How does an antibody grip a surface where charged side chains lie among aromatic rings? It must pair the charges it takes out of water while fitting closely against the rings. That is the problem posed by the phytocyanin domain of Arabidopsis thaliana early nodulin-like protein 7.

Target: RDFKVGDEFGWRVPLQNDSAVYSHWASSNRFHIGDSLSFVYDKDSVMEVDKWGFYHCNGSDPITAFDNGNSTFDLDRPGLFYFISGSNQHCTSGQRLIVEVMH

Starting antibody Fv: VH: QVQLVQSGAEVKKPGASVKVSCKAFGYTSTRYDIHWVRQAPGQGLEWVGWIDFKSGDTRYAQKFQGRVTMTRDTSISTAYMELSRLRSDDTAVYYCARHEEFNPDLYFEYWGQGTMVTVSS VL: DIQMTQSPSSVSASVGDRVTIACQASQSIGNALNWYQQRPGKAPQLLIYKATSLQSGVPSRFSGSGSGTDFTLTINSLQPEDFATYYCQQVFGNGITFGGGTKLEIK

Co-folded model of the target and the binder:
């Protein structure tokens, strides 16, 4: 299955009163190996990063990165995947996501 | 609640190594990180490095690269920091601190009591 | 590395006073700034995370403000138990660094 990250809200800086929008979105879904995530955005980016990159909003050594406005990531293993906006200000403002993939 | 208990004080000579332990008590899982922070007498706090308790992955502050090794034993909920080629300016209290894996905000809610390591000729 | 400049290094104050402590980052860190209190002989304890969020159990006389490079911890109406050393901590970038600390002493 393909999941659109944030649903109709998409991938952008969270609203001031909903800084946990992506955590809420992730917790309302179940992800399995073979699923994919689609990030839809304008004038932004998305990076898959390791755990350290996620907590520090550090996109300098991403696993995978896109800035093409509509980016798809395959969930090809169980465990945690980490995503940030490549904009540091956006990431620290809550534009980041943790996904747990089940067997 | 989670409690971190560290090994006792150590006195070492220059050139030796020290291994400090940090054991977690309470609701123990492997889904957390352990950070090590040191404080020389009368000085501020200095981050040494980090270990992912589940995976064993580590990152060290540049200052300690090549001298520090962080490990863990998940069967006894214990993390370790080993510092080699000790110098007198390594004299400090060494703290372990814990961050929960699913918390996107990085801060240290739980701290060990500290381990004094004294390096003297 | 991101340098954290904390000021003042010490301050003398009386019970009931209002105290402000400043922390400045060498580059923007967004809101990735925490404040800790350390009493003599004890481990640090978290007061504020994410620049402005008060940790559970911390008295409301503590507050944090700022973003980017300039951050402030404010203690309104000092109490006897507040005489301690305070550290800011940045958790942005490739490492973790603390400010130099501010020792709050009784006048």
């Amino acid at each position: 299955r393909d999941f659109k990250v944030g649903d109709e809200f998409g991938w952008r800086v969270p609203l001031q009163n909903d800084s946990a929008v992506y955590s809420h979105w992730a917790s309302s879904n179940r992800f399995h190996i073979g699923d994919s995530l689609s990030f839809v955005y304008d004038k932004d980016s998305v990076m898959e990063v390791d755990k350290w990159g996620f907590y520090h909003c550090n996109g300098s050594d991403p696993i995978t990165a896109f800035d093409n406005g509509n980016s798809t990531f395959d969930l090809d293993r169980p465990g945690l995947f980490y995503f940030i906006s490549g904009s540091n200000q956006h990431c620290t403002s809550g534009q980041r996501l943790i996904v747990e993939v089940m067997h | 609640q989670v409690q971190l208990v560290q090994s006792g004080a150590e006195v070492k000579k220059p050139g030796a190594s020290v291994k400090v332990s940090c054991k977690a008590f309470g609701y123990t899982s492997t889904r957390y990180d352990i950070h090590w922070v040191r404080q020389a007498p009368g000085q501020g706090l200095e981050w040494v490095g980090w270990i992912d308790f589940k995976s064993g992955d580590t990152r060290y502050a540049q200052k300690f690269q090549g001298r520090v090794t962080m490990t863990r034993d998940t069967s006894i909920s214990t993390a370790y920091m080993e510092l080699s080629r000790l110098r007198s300016d390594d004299t400090a209290v060494y703290y372990c601190a814990r961050h929960e894996e699913f918390n996107p905000d990085l801060y240290f809610e739980y701290w060990g009591q500290g381990t004094m390591v004294t390096v003297s000729s | 590395d991101i340098q954290m400049t904390q000021s003042p290094s010490s301050v003398s104050a009386s019970v009931g006073d209002r105290v402000t402590i400043a922390c400045q980052a060498s580059q923007s860190i967004g809101n990735a700034l925490n404040w800790y209190q350390q009493r003599p002989g004890k481990a640090p304890q978290l007061l504020i995370y994410k620049a402005t969020s008060l940790q559970s159990g911390v008295p409301s006389r503590f507050s944090g403000s700022g973003s980017g490079t300039d951050f402030t911890l404010t203690i309104n109406s000092l109490q006897p138990e507040d005489f301690a050393t305070y550290y800011c901590q940045q958790v942005f970038g490739n490492g973790i660094t603390f400010g130099g600390g501010t020792k709050l002493e009784i006048k």

All structures and outcomes here come from calculation, not experiment. Numbering is sequential along each chain; antibody residues are marked heavy or light, and all others belong to the target.

At the start, heavy Asp33, Asp52 and Glu101 surround target Lys51, while heavy Arg31, Arg59 and Asp105 pair with target Glu100, Asp50 and Arg96, respectively. The heavy chain also covers target Trp52, Phe54 and Tyr55, and light CDR3 meets target His56, Asn58 and Asn88. Each candidate is built on the current lead, initially this design.

What does light p.Thr52Ser/p.Phe92Tyr do?

Prediction: The pair is tolerated, and the current lead stays. In CDR3, light Tyr92 keeps the ring contact with target Asn88, adds hydrogen bonds to Asn88 and His56, and reaches Thr92, all without net benefit. Light position 52, in CDR2, makes no lasting contact either way.

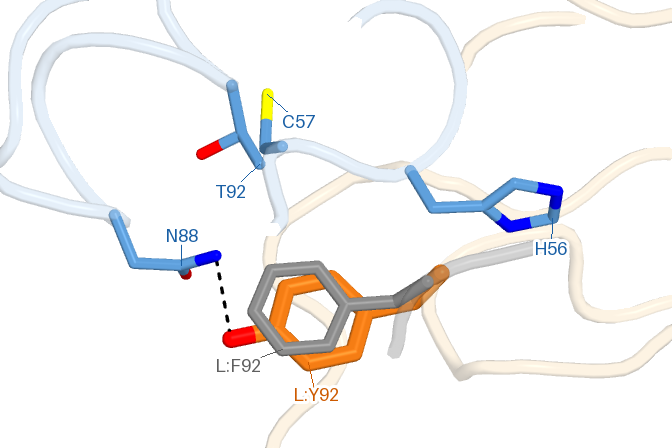
Light p.Phe92Tyr, with the old side chain gray, the new one orange, and target His56, Cys57, Asn88 and Thr92 blue. Throughout, dashed lines are the polar contacts of just the one model drawn; the discussion ignores those that don't recur across predictions.

How about heavy p.Asp33Gln/light p.Phe92Ser?

Prediction: The calculation disfavors it. Heavy CDR1 gives up a charge paired with target Lys51, and light CDR3 a ring resting on target Asn88. Either could matter, but the candidate cannot be placed reliably, so its contacts are unknown.

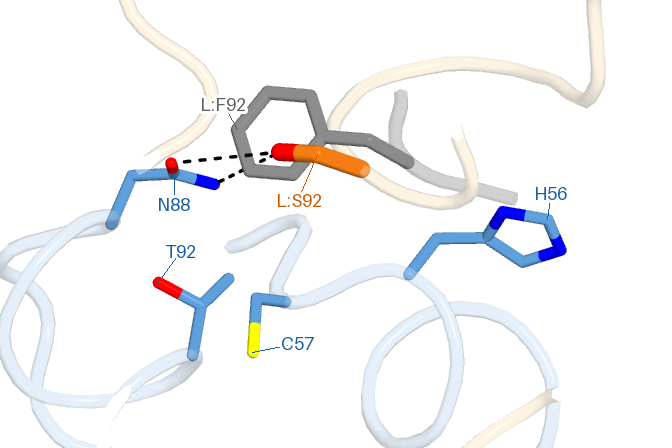
Light p.Phe92Ser with target His56, Cys57, Asn88 and Thr92.

What follows from heavy p.Asp105Asn/light p.Thr52Ser?

Prediction: Computed affinity holds level, and the current lead remains. In heavy CDR3, the neutral amide trades a salt bridge with target Arg96 for a hydrogen bond, suggesting that a polar partner suffices. Light Ser52 stays out of contact.

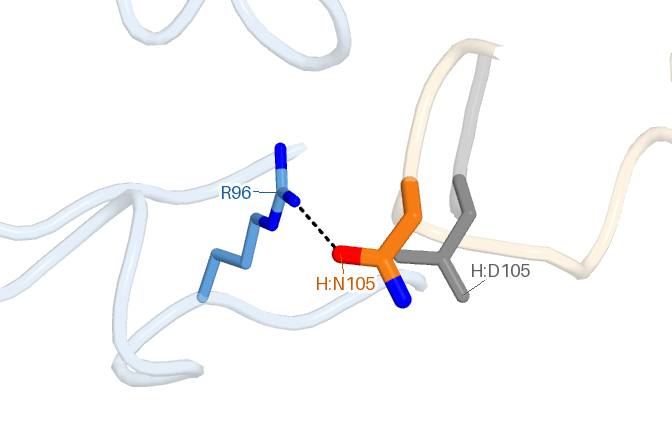
Heavy p.Asp105Asn beside target Arg96.

How does heavy p.Arg59Trp/light p.Ser28Thr fare?

Prediction: It is tolerated but not carried forward. Heavy position 59, in CDR2, loses its salt bridge to target Asp50 and lays an indole against Lys51 and Trp52; packing may offset the lost charge pair. Light Thr28, in CDR1, now grazes target Gln89.

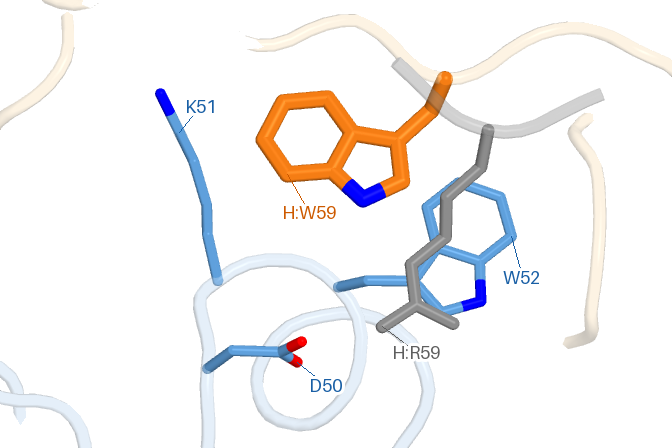
Heavy p.Arg59Trp with target Asp50, Lys51 and Trp52.

And heavy p.His99Ala/light p.Phe92Tyr?

Prediction: Computed affinity falls. No trustworthy model of the complex emerges, but alanine removes the heavy CDR3 ring that lies against target Tyr55. Since light Tyr92 is tolerated in another pairing, the missing histidine is the likelier cause.

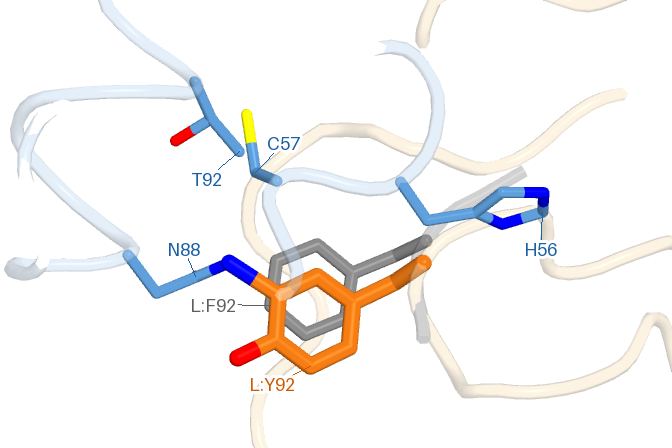
Light p.Phe92Tyr with target His56, Cys57, Asn88 and Thr92.

What happens with heavy p.Phe102Trp/p.Pro104Tyr?

Prediction: A large predicted gain makes this the current lead. In CDR3, heavy Tyr104 preserves proline's contact with target Phe54 and backbone hydrogen bond to Arg96. It also spreads over Ser23, Arg96, Leu97 and Ile98, and hydrogen-bonds to the Ile98 backbone. Heavy Trp102 loses phenylalanine's hold on target Leu80 and Ile98. The wider footprint may help, but neither mutation is tested alone.

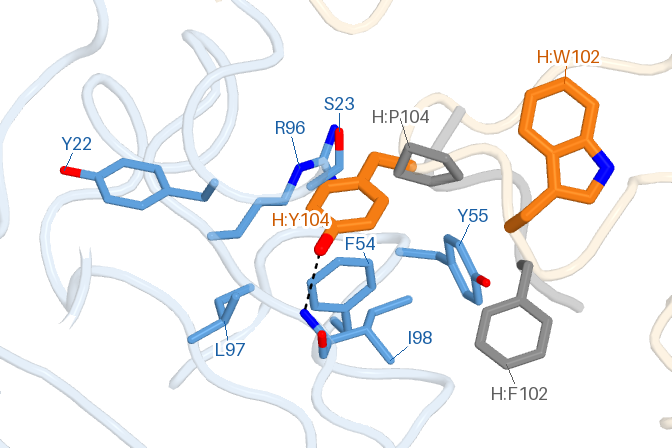
Heavy p.Phe102Trp/p.Pro104Tyr with target Ser23, Phe54, Arg96, Leu97 and Ile98.

Where does heavy p.Arg59Ile/p.Glu101Tyr take us?

Prediction: To a loss in modelled affinity. Heavy Ile59 still contacts target Trp52. Heavy Tyr101, in CDR3, keeps the contacts with target Tyr55 and Leu80 but cannot form glutamate's salt bridge to Lys51, a plausible cost.

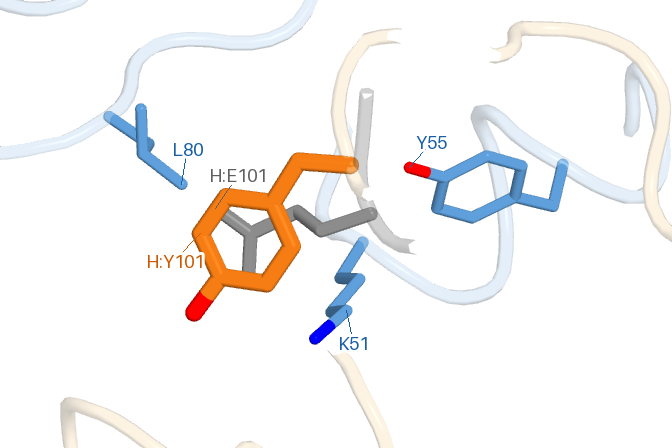
Heavy p.Glu101Tyr with target Lys51, Tyr55 and Leu80.

What of heavy p.Tyr104Pro/light p.Ile96Asp?

Prediction: Expected binding is about the same, so the current lead stands. Proline surrenders tyrosine's extra contacts, while light Asp96, in CDR3, adds a hydrogen bond to the existing contact with target His56. The effects may cancel, or both may be small.

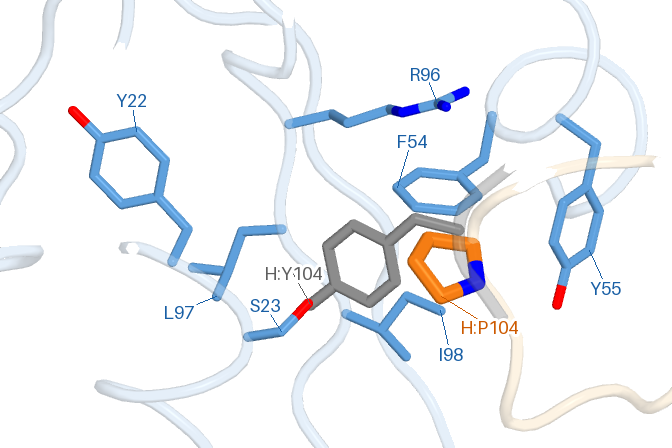
Heavy p.Tyr104Pro with target Ser23, Phe54, Arg96 and Ile98.

And heavy p.Tyr104Pro/light p.Gly30Tyr?

Prediction: Computed affinity rises, and this becomes the current lead. Proline again shrinks the heavy footprint. In light CDR1, however, where glycine only skims the surface, tyrosine settles against target Asn88, Gln89 and Thr92, which probably explains the gain.

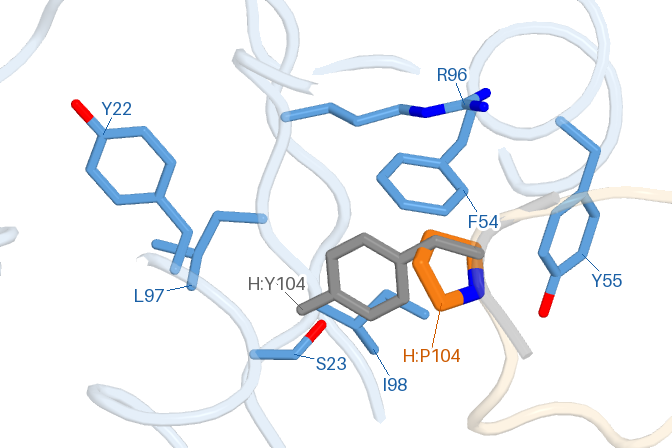
Heavy p.Tyr104Pro with target Ser23, Phe54, Arg96 and Ile98.

What would you expect from light p.Tyr30Phe/p.Phe92Tyr?

Prediction: It is severely damaging in the calculation. Light Phe30 touches the same three residues without a hydroxyl. Light Tyr92 gains a hydrogen bond to target Asn88 but loses the current lead's packing against Cys57 and Thr92. Hydroxyl placement on this polar patch may matter, though the contacts hardly explain so large a drop.

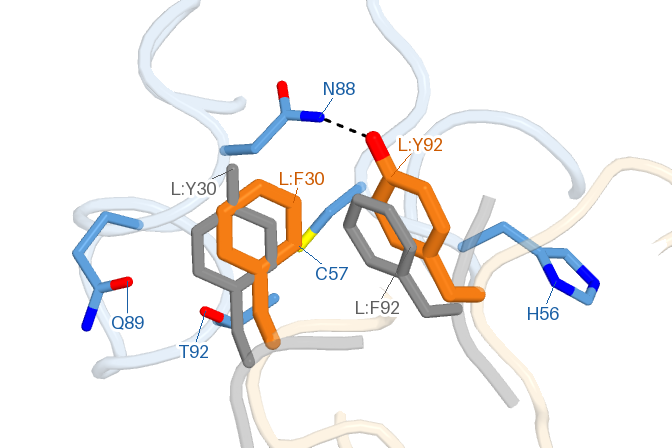
Light p.Tyr30Phe/p.Phe92Tyr with target Cys57, Asn88, Gln89 and Thr92.

How does light p.Val91Ile/p.Gly95Leu compare?

Prediction: It is expected to diminish binding. Light position 91 keeps its backbone hydrogen bond to target His56, and light position 95 still only brushes target Trp52 and His56. These contacts offer no explanation; perhaps the added bulk strains CDR3.

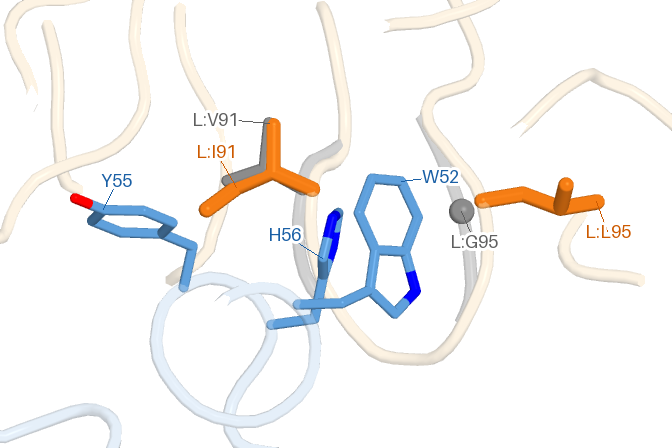
Light p.Val91Ile/p.Gly95Leu with target Trp52, Tyr55 and His56.

What about light p.Asn94Phe/p.Gly95Thr?

Prediction: The calculation strongly disfavors it. Light Asn94 hydrogen-bonds to target Trp52 and Asn58, whereas phenylalanine can only lean on them. Light Thr95 makes scant contact, and its branched side chain may restrict a turn that glycine permits.

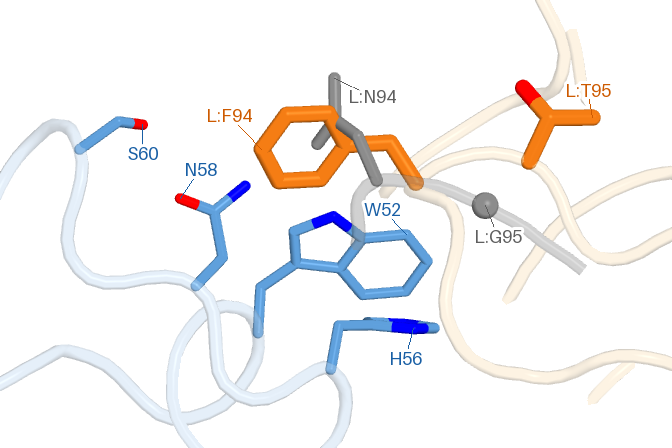
Light p.Asn94Phe/p.Gly95Thr with target Trp52, His56, Asn58 and Ser60.

What comes of heavy p.Asn103Val/light p.Phe92Asn?

Prediction: Modelled affinity falls sharply. Light Asn92 hydrogen-bonds to target Asn88 but forfeits the ring's packing across Cys57, Asn88 and Thr92. That seems the likelier cause, as heavy position 103, in CDR3, merely grazes target Tyr55 before and after.

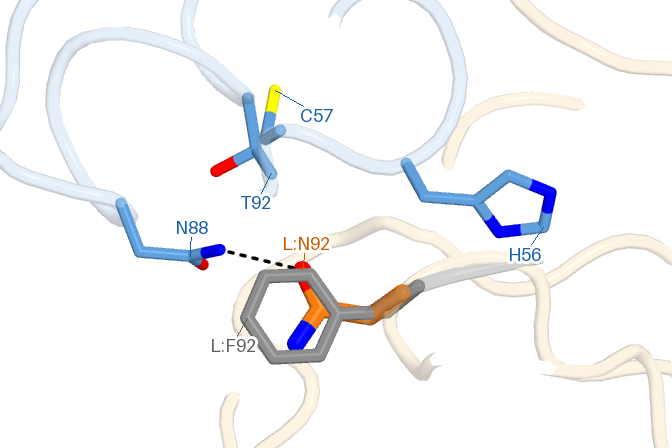
Light p.Phe92Asn with target His56, Cys57, Asn88 and Thr92.

How does heavy p.Trp102Phe/light p.Ile29Val do?

Prediction: It is favored by the calculation and becomes the current lead. Heavy Trp102 skims target Tyr55 and Ile98, and phenylalanine skims only Ile98. Light position 29, in CDR1, has no stable contact in either form. The contacts leave this gain unexplained.

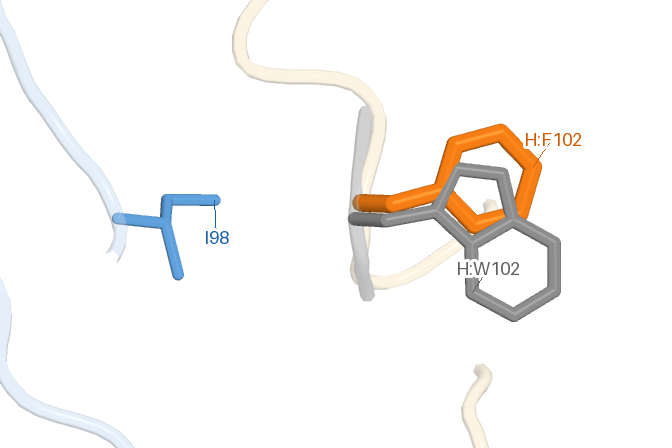
Heavy p.Trp102Phe beside target Ile98.

What does heavy p.Asn103Leu/p.Pro104Tyr bring?

Prediction: Little change in computed affinity, and the current lead stays. Heavy Leu103 remains marginal at target Tyr55. Heavy Tyr104 recovers its broad contacts with target Ser23, Leu97 and Ile98, so a larger footprint need not improve a design.

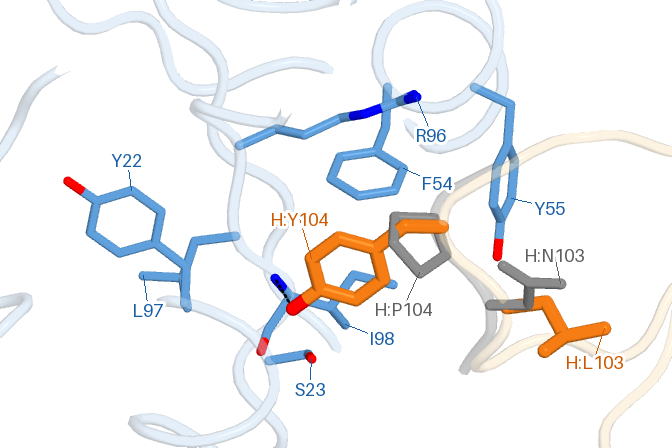
Heavy p.Asn103Leu/p.Pro104Tyr with target Ser23, Phe54, Tyr55, Arg96 and Ile98.

The best design overall therefore carries just light p.Ile29Val/p.Gly30Tyr, both accepted heavy mutations having reverted. It shows a large predicted gain over the start, with a confidently modelled interface.

Final design: VH: QVQLVQSGAEVKKPGASVKVSCKAFGYTSTRYDIHWVRQAPGQGLEWVGWIDFKSGDTRYAQKFQGRVTMTRDTSISTAYMELSRLRSDDTAVYYCARHEEFNPDLYFEYWGQGTMVTVSS VL: DIQMTQSPSSVSASVGDRVTIACQASQSVYNALNWYQQRPGKAPQLLIYKATSLQSGVPSRFSGSGSGTDFTLTINSLQPEDFATYYCQQVFGNGITFGGGTKLEIK

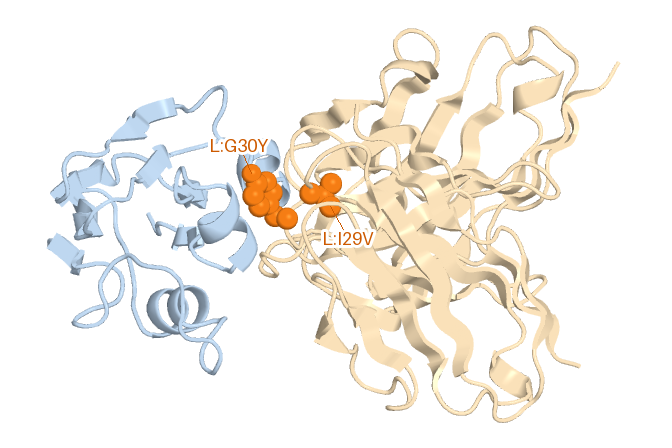
The final complex, with the target pale blue, the antibody pale orange, and light p.Ile29Val/p.Gly30Tyr as orange spheres.

So what does this target want? The predictions favor acids at heavy 33, 52 and 101 around target Lys51, and rings against its aromatics: heavy Trp47 on target Trp52, heavy His99 on target Tyr55. Target Arg96 accepts a backbone hydrogen bond with proline or tyrosine at heavy 104, and an acid or amide at heavy 105.

They also favor light Tyr30 and Phe92 over the patch around target Asn88 and Thr92, with a hydrogen-bonding light Asn94 and a small light Gly95. Because the mutations come in pairs, individual roles remain inferences. Still, the calculations advise against removing the acids around target Lys51, stripping the rings from heavy 99 or light 92, moving the hydroxyl from light 30 to light 92, or crowding the light CDR3 turn.